# Reading the interface between a minibinder and CRE-TTR-10

The target is CRE-TTR-10, a protein from the nematode Caenorhabditis remanei.

Target sequence: MKQFLLFALLIPTSFSFPFIAEGAFHVSGSLSCHGRPYSKMPVYIYEKNFLFEDKLLKSAKTNDDGSFYIQSSGEDLLSFNPYVYVPNYCGAVRSPDGICTVKAMMVRIPEENISPTHIPIISYRIGDIELSEKVPYEEMGFGSILGGVLLKNEHCMQY

The starting binder has 80 residues: QTVKERILASGPEYFKEHEFLGNPLYIYIKDGNLFVVYVRDGKPLEYTAPLESTDKESLKRESKEKAMEALAEILAEVNQ

Structure prediction before any mutation:
Amino acid sequence: MKQFLLFALLIPTSFSFPFIAEGAFHVSGSLSCHGRPYSKMPVYIYEKNFLFEDKLLKSAKTNDDGSFYIQSSGEDLLSFNPYVYVPNYCGAVRSPDGICTVKAMMVRIPEENISPTHIPIISYRIGDIELSEKVPYEEMGFGSILGGVLLKNEHCMQY
Amino acid sequence: QTVKERILASGPEYFKEHEFLGNPLYIYIKDGNLFVVYVRDGKPLEYTAPLESTDKESLKRESKEKAMEALAEILAEVNQ
Repeated sequence: MKQFLLFALLIPTSFSFPFIAEGAFHVSGSLSCHGRPYSKMPVYIYEKNFLFEDKLLKSAKTNDDGSFYIQSSGEDLLSFNPYVYVPNYCGAVRSPDGICTVKAMMVRIPEENISPTHIPIISYRIGDIELSEKVPYEEMGFGSILGGVLLKNEHCMQY
Repeated sequence: QTVKERILASGPEYFKEHEFLGNPLYIYIKDGNLFVVYVRDGKPLEYTAPLESTDKESLKRESKEKAMEALAEILAEVNQ
């Protein structure tokens, strides 16, 4: 009579920390270029992905007065790290390669402004940003991903 | 030389940095292998798995799966 003594090594079957982090938030601000509204221009919400390319969560355009307001949510493994990305055409320069943007605006959404549920509790107000001056730039996934660049700090568009 | 500096000096084809339970977590791909390195109290814990996929979408999926397996092992170690 063959008896298998299965010593089940105690493999932890549950974790005290879930892998999935989720969040929801509001973000608002007002953009200008040389004192005039940065109107009808793209504003993106990305999330620093667990692996590979950052995830686009939301896209919007600034209003005629340069203001924007975006409600967004998402989830990822380990942590949820959303940020605002604005390609900066204020002061864009014509070159042989086309019209080139200048340094993008990149602003992390602070952890204290991210609700761990689908209902945002606190709005994040970026405030008034003049894009012809020094813009907020917080290093996220830009240029730190070997073999890939998903979002460009500066780029040129051909006519 | 920090663990991060050593990894980057090795020339990985892909590198990602995380923070996990207040400690550094590094994920990188080099020479057809996925590496996950968790640094607690200055001591690295390394998980390594070969990558078998040949196309980009399969490789990304396989890498995520193997990184999740490594995370599960790290959590089990930490929760002991």

The site is largely hydrophobic. It includes the target's loop from Asn49 to Glu53, with Phe50, Leu51 and Phe52 in the middle, and nearby Phe19, Leu77 and Leu78. The binder faces it with two strands and its second helix.

All structures and outcomes here are computer predictions, not measurements. Each mutant is compared with the incumbent, the best design so far. Replaced residues always belong to the binder, and the partners they touch to the target.

## 1. Leu71 to Tyr, Ala72 to Gly

Let's start with two helix replacements. Leu71 packs against the target's Phe19, Phe50 and Leu78, while Ala72 grazes Phe19. The pair is predicted to hurt binding severely, and no reliable pose emerges. Tyrosine may crowd the site, or glycine may loosen the helix.

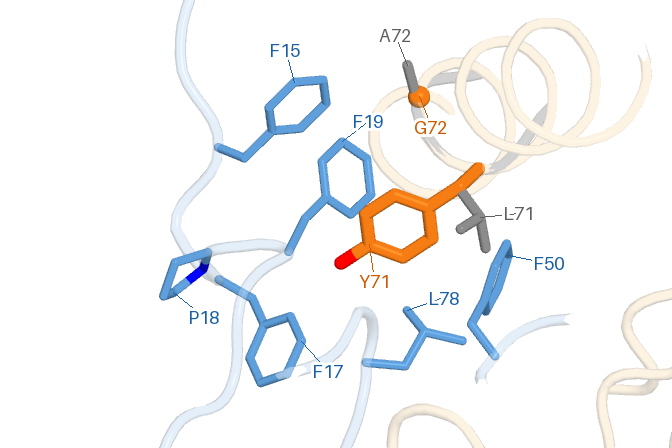
Leu71 to Tyr and Ala72 to Gly, overlaid on the earlier pose near the target's Phe19, Phe50 and Leu78, with old side chains gray, new ones orange and target residues blue. Throughout, dashed lines are the polar contacts of just the one model drawn; only those that persist from model to model count as bonds in the text.

## 2. Leu75 to Glu

Leu75, further along the helix, rests on the target's Phe19. In silico, glutamate here should raise affinity, and this mutant becomes the incumbent. Glu75 still touches Phe19, and the pose shifts. That contact alone does not explain the gain.

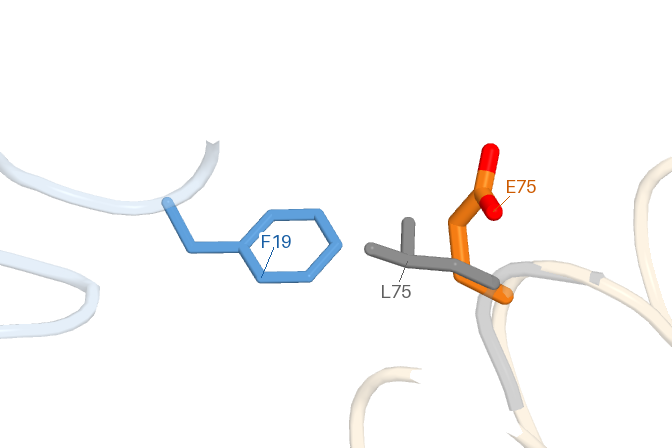
Leu75 to Glu, with the binders superimposed beside the target's Phe19.

## 3. Phe20 to Arg, Met68 to Phe

Phe20, on the first strand, meets the target's Phe19 and Leu78, and helical Met68 meets Phe17 and Leu77. According to the structural model, these replacements sharply decrease binding, leaving no trustworthy pose. Either a charge among hydrophobic groups or a rigid ring replacing flexible methionine could be responsible.

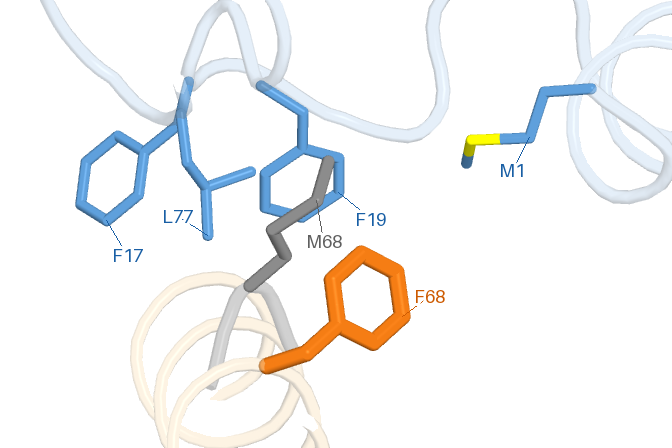
Met68 to Phe near the target's Phe17, Phe19 and Leu77.

## 4. His18 to Arg, Glu69 to Met

His18, on the first strand, hydrogen-bonds to the backbone of the target's Phe50 and packs against Phe50 and Leu78. Helical Glu69 has no steady partner. The mutant performs far worse than the incumbent in prediction, with no dependable pose. Losing histidine's fit is the likelier cause, though neither replacement is tested alone.

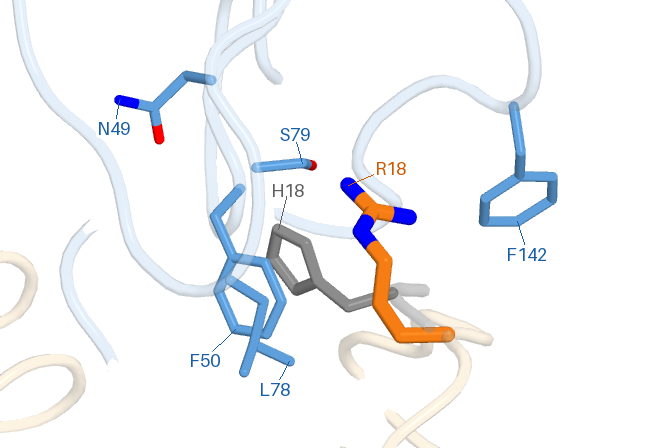
His18 to Arg near the target's Asn49, Phe50 and Leu78.

## 5. Tyr14 to Ala

Here Tyr14 to Ala is examined. This first-strand tyrosine covers the target's Leu51 and Phe52 and hydrogen-bonds to the Phe52 backbone. Predicted binding is diminished. Alanine reaches only Leu51, and the binder's His18 loses its hold on Phe50. In this design, tyrosine probably helps seat the strand against the loop.

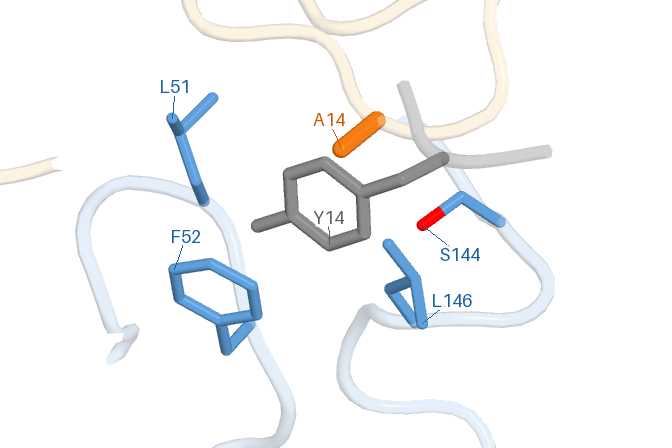
Tyr14 to Ala beside the target's Leu51 and Phe52.

## 6. Ile29 to Leu, Lys60 to Glu

Consider next Ile29, on the second strand, and helical Lys60. Both touch the target's Phe52, and Lys60 forms a salt bridge with Glu53. The replacements are predicted to help binding, and both pass into the new incumbent.

Each still packs on Phe52, but Glu60 pairs with the target's Lys55 and hydrogen-bonds to Asn49. The binder's Tyr14 gains packing and a hydrogen bond with Glu53, and its Lys64 gains a salt bridge with Asp76. This polar network may contribute, but its effect cannot be separated from Leu29's.

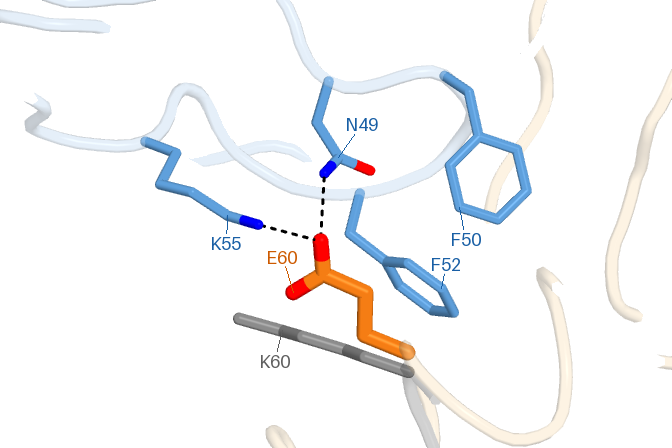
Lys60 to Glu, with the binders superimposed near the target's Asn49, Phe52 and Lys55.

## 7. Lys64 to Val, Ala72 to Val

Lys64 lies along the target's Ile20, Phe50 and Leu77 and pairs with Asp76, while Ala72 touches Phe19. In silico, the two valines should not appreciably alter affinity, so the incumbent stays. Val64 keeps only Phe50, whereas Val72 adds Pro18. New packing may offset the lost salt bridge, or that bridge may matter little.

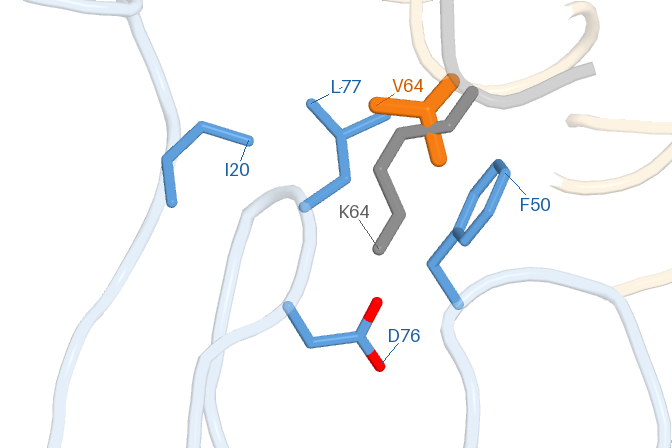
Lys64 to Val among the target's Ile20, Phe50, Asp76 and Leu77.

## 8. Leu59 to Tyr, Leu71 to Tyr

Helical Leu59 contacts the target's Phe52, and Leu71 now sits against Phe19, Leu77 and Leu78. According to the model, the two tyrosines greatly decrease binding, and no convincing pose forms. Both mutants carrying Tyr71 fare badly, suggesting limited room there, although each includes another replacement.

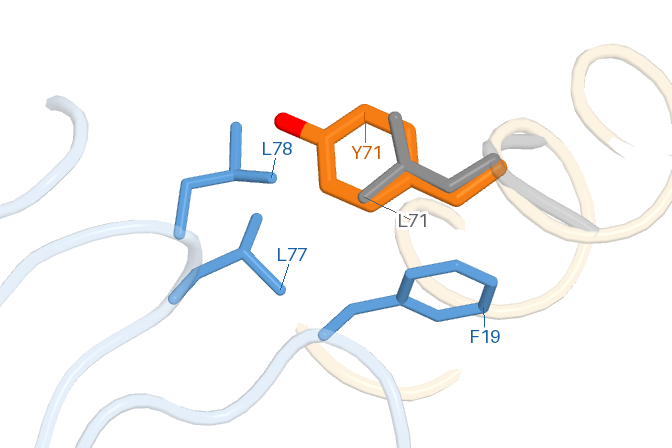
Leu71 to Tyr, overlaid on the earlier pose near the target's Phe19, Leu77 and Leu78.

## 9. Leu59 to Ile

Leu59, against the target's Phe52, now becomes its isomer. The mutant is computed to perform on par with the incumbent and is not kept. Ile59 retains Phe52, although the binder's Leu29 loses it and the Glu60–Asn49 and Lys64–Asp76 links to the target disappear. Those links appear dispensable.

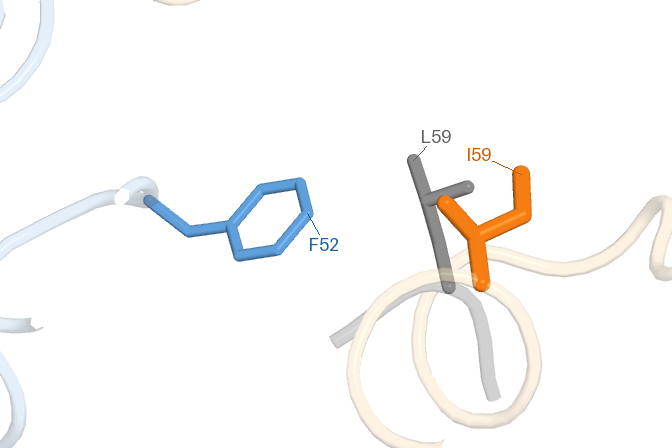
Leu59 to Ile beside the target's Phe52.

## 10. Phe15 to Thr

Here the binder's Phe15, on the first strand and only brushing the target's Leu51 and Ser144, becomes threonine. Modelled binding is essentially unaffected, and the incumbent remains. Thr15 still grazes Leu51, so the ring probably contributes little.

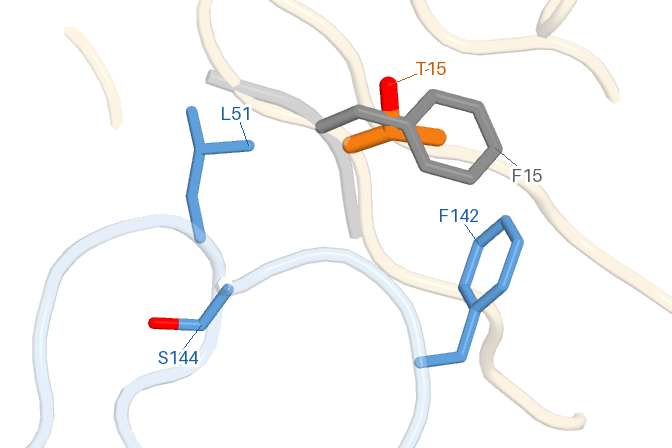
Phe15 to Thr near the target's Leu51 and Ser144.

## 11. Tyr14 to Ala, Lys16 to Ser

Let's talk about two first-strand replacements. Tyr14 spans the target's Leu51 to Glu53, while Lys16 packs on Phe50 and Leu51 and hydrogen-bonds to the Asn49 and Phe52 backbones. Together they make little predicted difference and are not retained.

Both new residues touch Leu51, and Ser16 hydrogen-bonds to the Phe50 backbone. Since Ala14 was costly earlier, either serine or the intervening Leu29 and Glu60 may compensate.

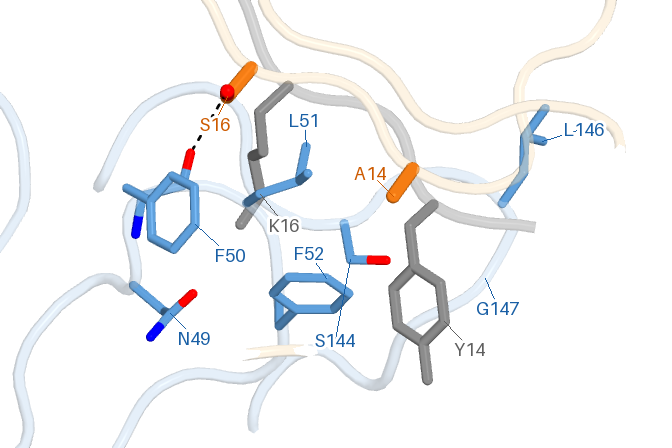
Tyr14 to Ala and Lys16 to Ser along the target's Asn49 to Phe52.

## 12. Lys56 to Ile, Glu75 to Asp

On the helix, Lys56 pairs with the target's Glu53, and Glu75 rests on Phe19. In silico, these replacements should leave affinity about the same, so the incumbent holds. Ile56 trades the salt bridge for packing on Phe52, and the shorter Asp75 scarcely reaches Phe19. Gains and losses may cancel.

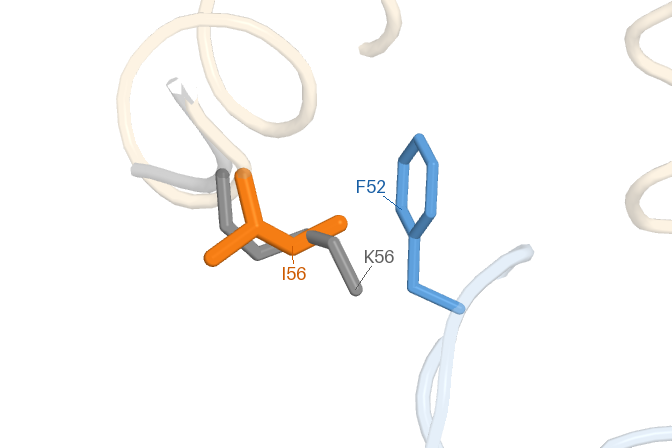
Lys56 to Ile, with the binders superimposed beside the target's Phe52.

## 13. Tyr14 to Met, Ser63 to Leu

Tyr14 and helical Ser63 both touch the target's Phe52, with Tyr14 also contacting Leu51 and Glu53. The model has this pair decreasing binding drastically, with no credible pose. Because position 14 can tolerate losing its ring, crowding of Phe52 by Leu63 is a plausible but unproven cause.

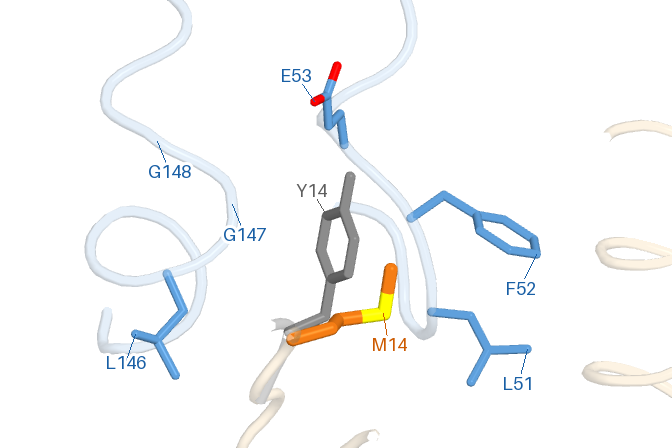
Tyr14 to Met near the target's Leu51, Phe52 and Glu53.

## 14. Tyr14 to Val, Lys16 to Tyr

Tyr14 and Lys16 both pack against and hydrogen-bond to the target's Asn49–Glu53 loop. This mutant's predicted binding is far worse than the incumbent's. Val14 keeps only Leu51. Tyr16 reaches Phe50, Leu51, Leu78 and Phe142 but lacks lysine's backbone hydrogen bonds, and the binder's His18 loses Phe50. Extra packing apparently cannot make up for that anchoring.

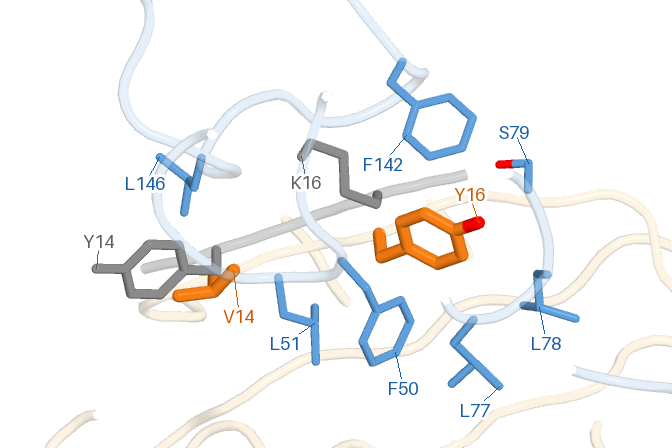
Tyr14 to Val and Lys16 to Tyr near the target's Phe50, Leu51, Leu78 and Phe142.

## 15. Phe15 to Ser, Leu71 to Ile

Next come peripheral Phe15, grazing the target's Leu51 and Ser144, and Leu71, against Phe19, Leu77 and Leu78. Expected binding is little changed, and neither replacement is kept. Ser15 packs on the target's Leu146 and hydrogen-bonds to its backbone. Ile71 preserves leucine's contacts, probably because its size and hydrophobicity match.

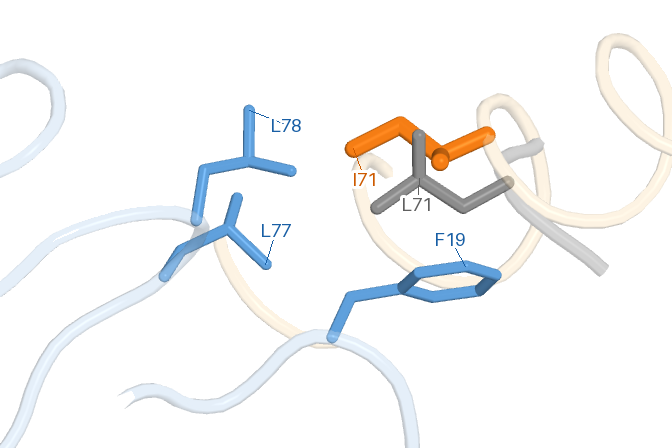
Leu71 to Ile among the target's Phe19, Leu77 and Leu78.

## 16. Tyr14 to Glu

Let's talk about glutamate in place of Tyr14, which covers the target's Leu51 and Phe52 and hydrogen-bonds to Glu53. It is not predicted to change binding appreciably, and the incumbent stands. Glu14 loses Glu53 but still packs on Leu51 and Phe52, presumably through its methylene groups. An aromatic ring seems optional in this background.

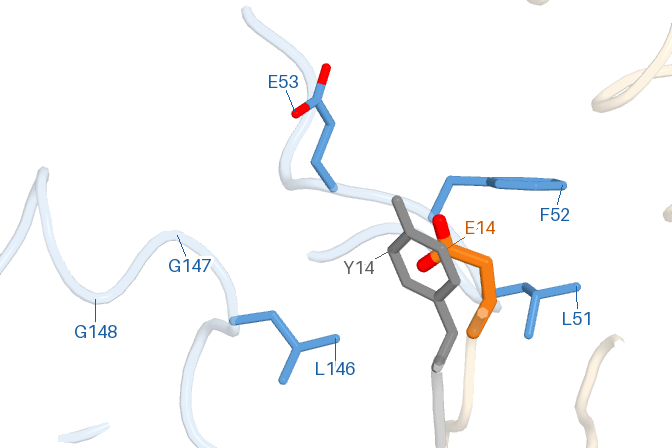
Tyr14 to Glu beside the target's Leu51, Phe52 and Glu53.

## What the target wants from a binder

The best design is mutant 6, carrying Ile29 to Leu, Lys60 to Glu and Leu75 to Glu. Its interface is confidently modelled, and its predicted binding is far better than the starting binder's.

Final sequence: QTVKERILASGPEYFKEHEFLGNPLYIYLKDGNLFVVYVRDGKPLEYTAPLESTDKESLERESKEKAMEALAEIEAEVNQ

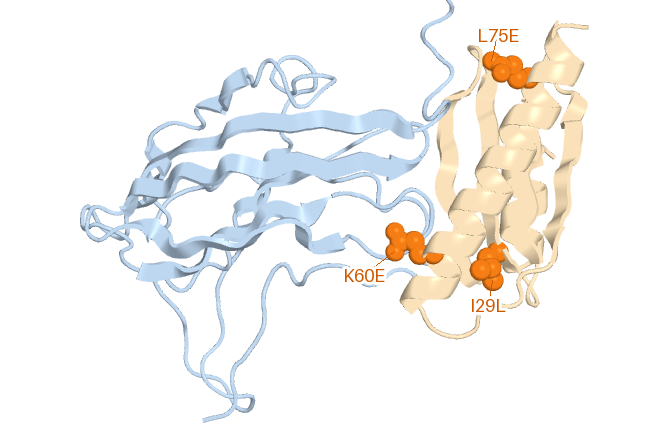
The final complex, with the target pale blue, the binder pale orange and side chains that differ from the start as orange spheres.

The predictions favor a strand anchored to the backbone of the target's Asn49–Phe52 segment, using histidine at binder position 18 and a hydrogen-bonding residue such as lysine or serine at 16. Position 14 accepts tyrosine or glutamate, and 15 is permissive.

Around the target's Phe52, they favor aliphatic side chains at binder positions 29 and 59 and a small one at 63. Against the target's Phe19, Leu77 and Leu78, they favor retaining the binder's Phe20 and Met68, with leucine or isoleucine at 71. Glutamate is favored at 75 and, together with Leu29, at 60, while the salt bridges from 56 and 64 appear negotiable.

Avoid adding bulk at 16, 59, 63, 68 or 71, or arginine at 18 or 20. These warnings all come from paired replacements, so the blame on any single one remains an inference.